The target is an RNA polymerase sigma-70 region 4 domain-containing protein from Bacillaceae.

Target sequence: MVQGTMSAFEYFVKQLDYQVQTLEMILSMKEEGKSVEEISEFVGVSPTEVNKARPKHLEVAKEDLNRYQRRLKRGL

Starting antibody Fv, each chain numbered sequentially: VH: EVQLVESGGGLVQPGGSLRLSCAASGFTISDYHMHWVRQSPGKGLEWVARINLSFGATRYADSVKGRFTISADTSKNTAYLQMNSLRAEDTAIYYCSRSPQRGPSQFDYWGQGTLVTVSS VL: DIQMTQSPILLSASVGDRVTITCRASQDIYRFLAWYQQRTNGSPRLLIYSYYLLASGVPSRFSGSRSGTDFTLTISSLQPEDIADYYCQQLFSEKSTFGAGTKVEIK

All structures and outcomes here are computed predictions rather than experimental measurements.

The light-chain Y51→D + E94→R mutant is predicted to lose affinity. In the parent, CDR-L2 Y51 makes no lasting contact, while CDR-L3 E94 rests on target F42, close to the like-charged target E41. Arginine should relieve that repulsion, but the mutant has no reliable pose to explain the loss. The starting design remains the parent.

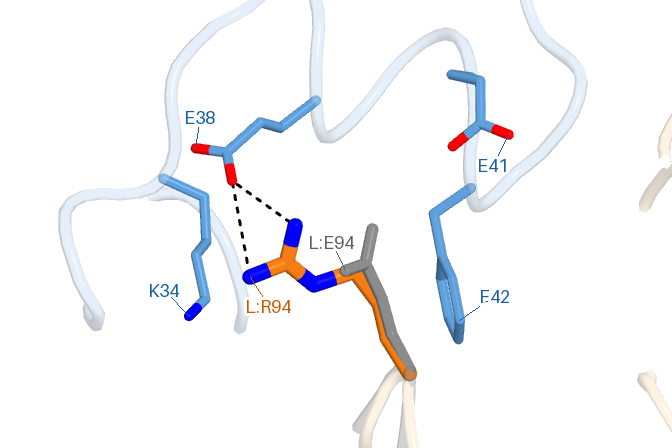
Light-chain E94→R near target E38, E41 and F42, with the old side chain gray, the new one orange and target residues blue. In every panel, a dashed line is a polar contact in that particular model; a bond that most other predictions lack is treated as absent in the text.

Heavy-chain R50→M + R102→P renders the binder less sticky toward the target in the prediction. CDR-H2 R50 forms a salt bridge with target E41. CDR-H3 R102 forms another with target E49, lies against Y18 and V45, and hydrogen-bonds to Y18 through its backbone. The mutant cannot be placed with confidence, but neither replacement is charged, and proline also restricts the loop. The parent stays.

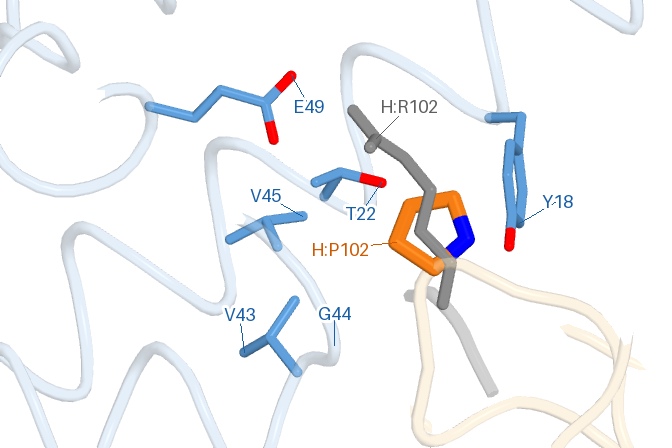
Heavy-chain R102→P with target Y18, V45 and E49.

Binding-wise, the heavy-chain R59→D + G103→Y mutant is predicted to be impaired. CDR-H2 R59 pairs with target E41, which aspartate would be expected to repel. CDR-H3 G103 makes a backbone-to-backbone hydrogen bond with target V43, where a rigid ring may be hard to fit. With no dependable pose, either could be responsible, and neither is kept.

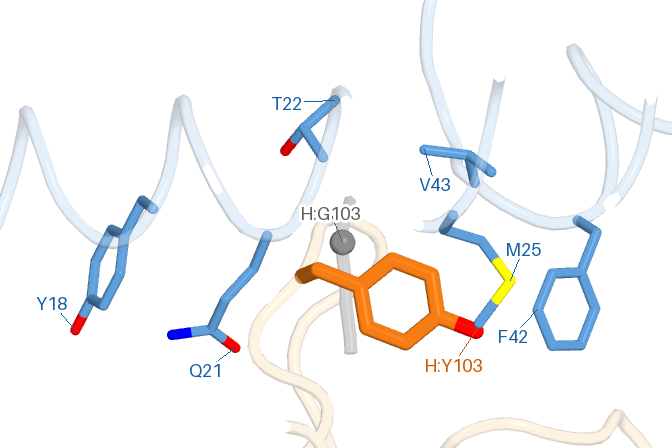
Heavy-chain G103→Y with target Y18, Q21, M25 and V43.

The heavy-chain F55→H + light-chain S93→I mutant has lower predicted affinity. CDR-H2 F55 covers target S40 and E41, and CDR-L3 S93 only grazes target F42. Histidine offers a smaller, more polar ring and isoleucine adds branched bulk, but the pose is too uncertain to show which matters. Both are dropped.

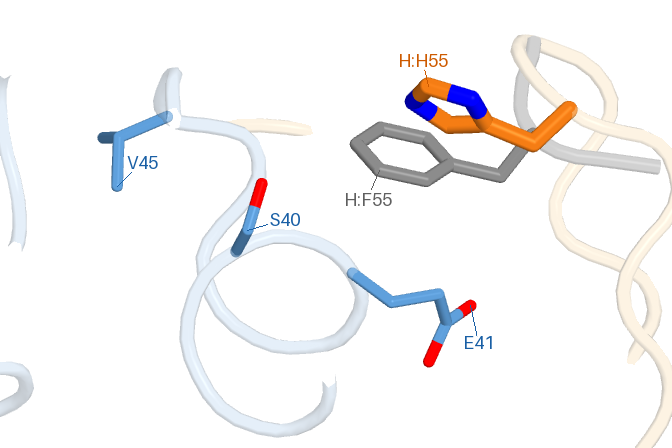
Heavy-chain F55→H, laid onto the parent's pose, beside target S40 and E41.

Heavy-chain R59→Y + R102→S makes the modelled binder less sticky. The two arginines pair with target E41 and E49, respectively. Neither replacement can form a salt bridge, and serine is probably too short to cover target Y18 and V45. No convincing pose emerges, and the parent stands.

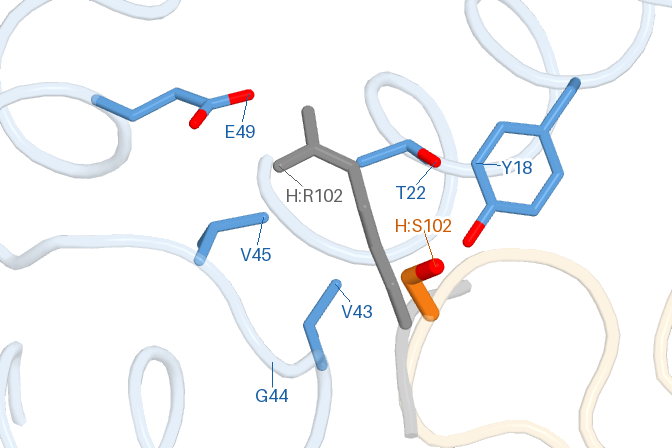
Heavy-chain R102→S, laid onto the parent's pose, with target Y18, V45 and E49.

Predicted binding is impaired for heavy-chain H33→A + R102→S + light-chain Y30→I. In the parent, CDR-H1 H33 brushes target E41 and F42, and CDR-L1 Y30 leans on target S28. The new contacts cannot be read reliably. Every mutant lacking heavy-chain R102 has fared worse, suggesting that its charge and reach matter, though it is never changed alone. The parent is retained.

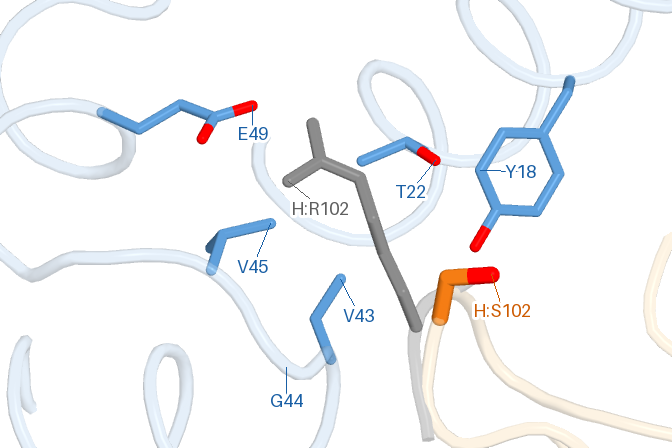
Heavy-chain R102→S, overlaid on the parent's pose, near target Y18, V45 and E49.

The heavy-chain G103→L + light-chain Y30→K + E94→R mutant gains a great deal of predicted affinity. Heavy-chain L103 keeps the backbone bond to target V43 and adds packing against Y18, Q21 and M25. Leucine may fit there more easily than the tyrosine tried earlier. Next to it, heavy-chain P104 trades contact with target Q21 for F42 and V43.

Light-chain K30 still touches target S28 and adds a salt bridge to E31. Light-chain R94 packs against target M29 and F42 and pairs with E32, although it sits near the positive K34. Added packing and better charge matching plausibly combine, but no substitution can claim the gain alone, and E94→R has already appeared in a weaker mutant. This becomes the parent.

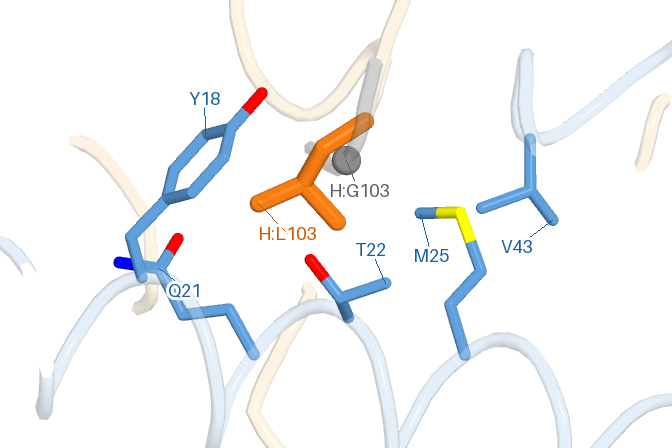
Heavy-chain G103→L with target Y18, Q21, M25 and V43.

Heavy-chain G56→S + A57→S renders the binder stickier in the prediction. In CDR-H2, position 56 stays clear of the target before and after. S57 keeps alanine's packing against target E41 and adds a hydrogen bond to it. A small hydroxyl suits a neighbouring carboxylate and may explain the gain, though S56 could also affect the loop's shape. Both are carried forward.

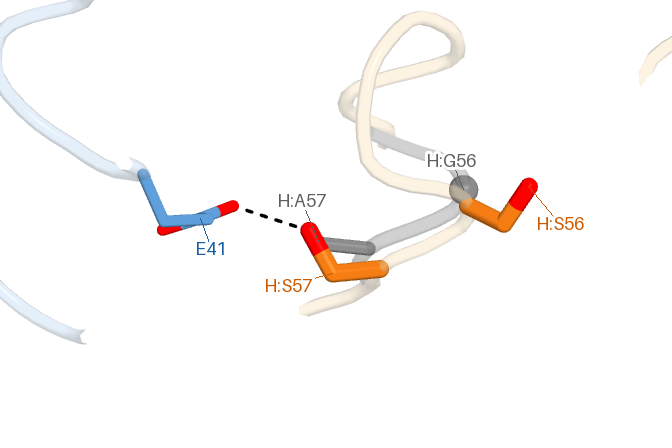
Heavy-chain G56→S + A57→S beside target E41.

Binding-wise, the light-chain R31→P + F32→E mutant is predicted to be severely impaired. In CDR-L1, R31 forms salt bridges with target D17 and E24, while F32 lies across target Q21, E24 and M25. The mutant has no trustworthy pose. Losing a positive charge and a ring while adding an acid likely suits this acidic helix poorly. The parent stays.

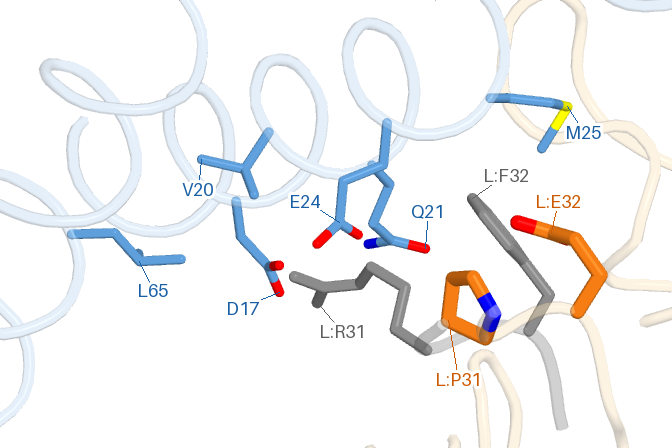
Light-chain R31→P + F32→E with target D17, Q21, E24 and M25.

The heavy-chain H33→R + light-chain S96→T mutant roughly keeps its predicted affinity. Where histidine hardly reached, R33 hydrogen-bonds to the backbone of target E41 and F42. Heavy-chain F55 gains contact with target G44, but heavy-chain N52 loses its hydrogen bonds to the E41 backbone and side chain, so the changes may cancel. Light-chain position 96 in CDR-L3 stays off the target. Neither substitution is adopted.

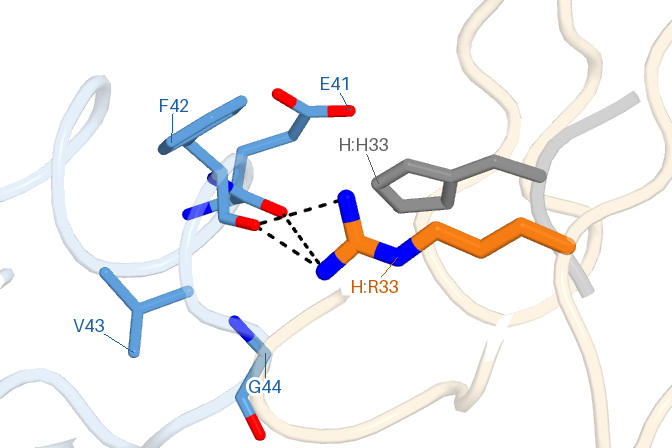
Heavy-chain H33→R with target E41, F42 and G44.

Heavy-chain H33→R + light-chain K95→L + S96→T leaves the modelled binder about as sticky as the parent. R33 again bonds to the target backbone as heavy-chain N52 lets go, and heavy-chain P104 also leaves target F42. Neither CDR-L3 position holds a steady contact before or after, consistent with K95→L making little difference. The parent is unchanged.

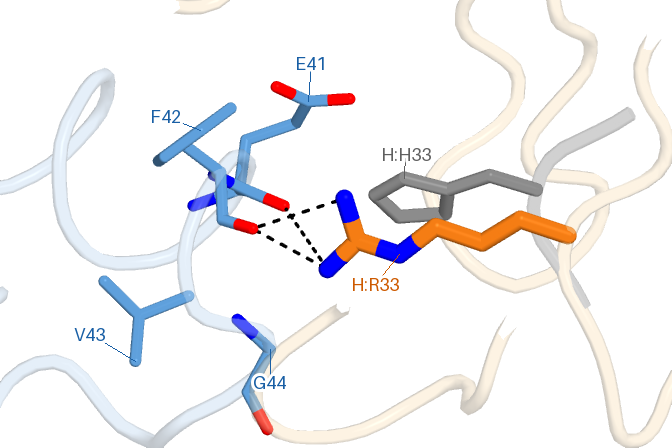
Heavy-chain H33→R beside target E41, F42 and G44.

Predicted binding is greatly impaired for heavy-chain F55→I + light-chain S50→G + R94→N. Heavy-chain I55 still touches target E41 but no longer S40. In CDR-L2, G50 lacks the hydroxyl that bonded to target Q21. Light-chain N94 keeps contact with target F42 but forfeits arginine's salt bridge, which in this parent goes to E38.

Heavy-chain N52 also loses its bonds to target E41, and R102 its packing on Y18. Gains elsewhere, including a salt bridge from heavy-chain R59 to target E41, apparently do not compensate. All three substitutions are discarded.

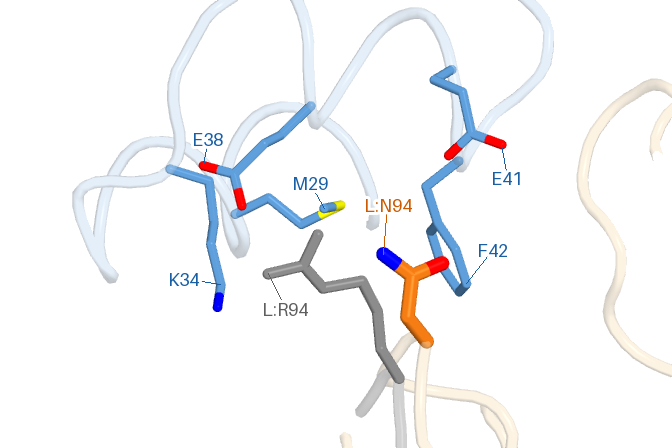
Light-chain R94→N with target K34, E38 and F42.

The heavy-chain H33→R + light-chain Y51→D mutant is predicted to gain affinity. R33 makes the same backbone bonds to target E41 and F42, with the same losses at heavy-chain N52 and P104. Heavy-chain F55 reaches target G44, and light-chain K30 now touches target E24.

Since the earlier R33 mutants were neutral, light-chain D51 may contribute here. However, it has no steady target contact and was part of a weaker mutant of the starting design, so the contacts leave the gain largely unexplained. This is the new parent.

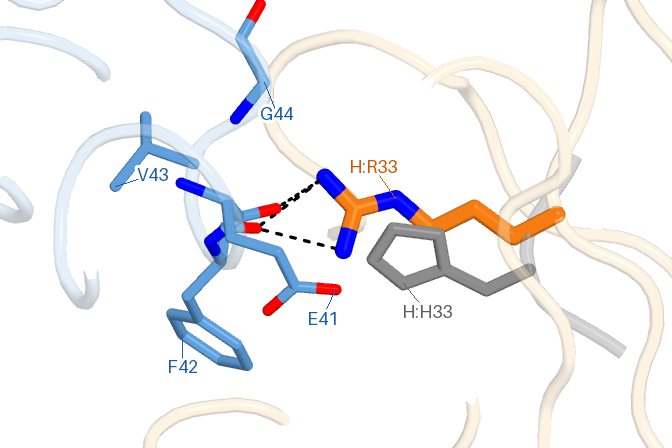
Heavy-chain H33→R near target E41, F42 and G44.

Heavy-chain R50→L + N52→W + light-chain F92→L renders the binder stickier in the prediction. Heavy-chain L50 gives up the salt bridge to target E41 and makes no lasting contact. Heavy-chain N52 had only a glancing contact left, whereas W52 lays a broad ring against target E41 and G44. In CDR-L3, L92 merely skims target M25, S28 and F42, where phenylalanine packed against the first two.

Heavy-chain F55 and S57 lose some packing, while heavy-chain R102 gains a hydrogen bond to target Y18 and light-chain K30 regains S28 and E31. Tryptophan may make good use of a position freed from hydrogen bonding, but its effect is not isolated. All three are carried forward.

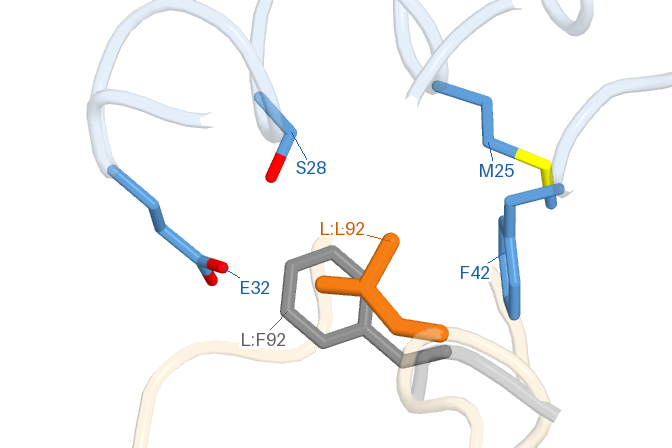
Light-chain F92→L with target M25, S28 and F42.

Binding-wise, the light-chain K30→R + Y49→W + R94→A mutant is predicted to be much impaired. In the parent, K30 touches target E24 and S28 and pairs with E31, framework Y49 has no steady contact, and R94 lies on target F42 and now pairs with E41. No reliable pose is found. Position 30 keeps its charge, so losing R94 is a plausible cause, though the bulkier W49 could also disturb nearby loops. The parent stands.

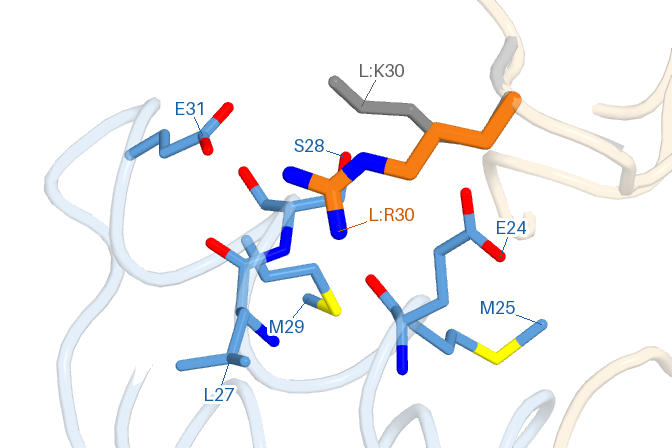
Light-chain K30→R, laid onto the parent's pose, with target E24, S28 and E31.

The best design carries heavy-chain H33→R + R50→L + N52→W + G56→S + A57→S + G103→L and light-chain Y30→K + Y51→D + F92→L + E94→R. It has a confidently modelled interface and is predicted to bind far better than the starting design.

Final sequence: VH: EVQLVESGGGLVQPGGSLRLSCAASGFTISDYRMHWVRQSPGKGLEWVALIWLSFSSTRYADSVKGRFTISADTSKNTAYLQMNSLRAEDTAIYYCSRSPQRLPSQFDYWGQGTLVTVSS VL: DIQMTQSPILLSASVGDRVTITCRASQDIKRFLAWYQQRTNGSPRLLIYSDYLLASGVPSRFSGSRSGTDFTLTISSLQPEDIADYYCQQLLSRKSTFGAGTKVEIK

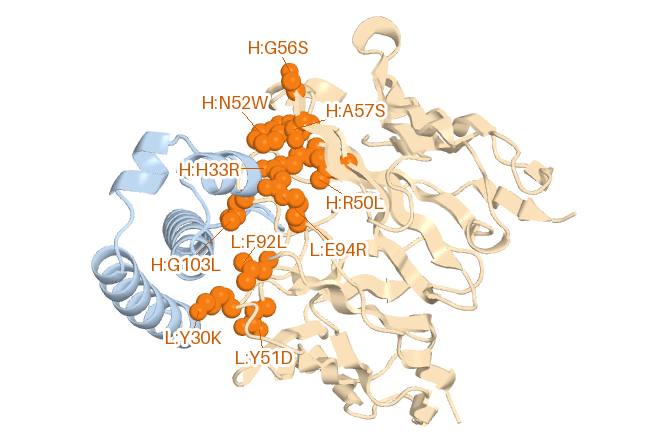
The final complex, with the target pale blue, the binder pale orange and side chains that differ from the start as orange spheres.

The predictions favor long, positive side chains facing this target's acids: heavy-chain R59 and light-chain R94 at E41, heavy-chain R102 at E49, light-chain R31 at D17, and light-chain K30 at E31. Around target E41, they also favor hydrogen-bond donors at heavy-chain 33 and 57 and aromatic rings at heavy-chain 52 and 55. The salt bridge from heavy-chain R50 appears dispensable in that setting.

The target's Y18, Q21, M25 and V43 surface suits nonpolar packing from heavy-chain L103 and P104 and light-chain F32, with the backbone bond from position 103 to V43 preserved. Light-chain S50 supplies a hydrogen bond to target Q21, and light-chain Y52 bonds to D17 and Q69.

Although these changes were only tested in combination, the predictions disfavor acids facing the target's acidic patches, proline at heavy-chain 102 or light-chain 31, and short, neutral replacements for heavy-chain R102 or light-chain R94.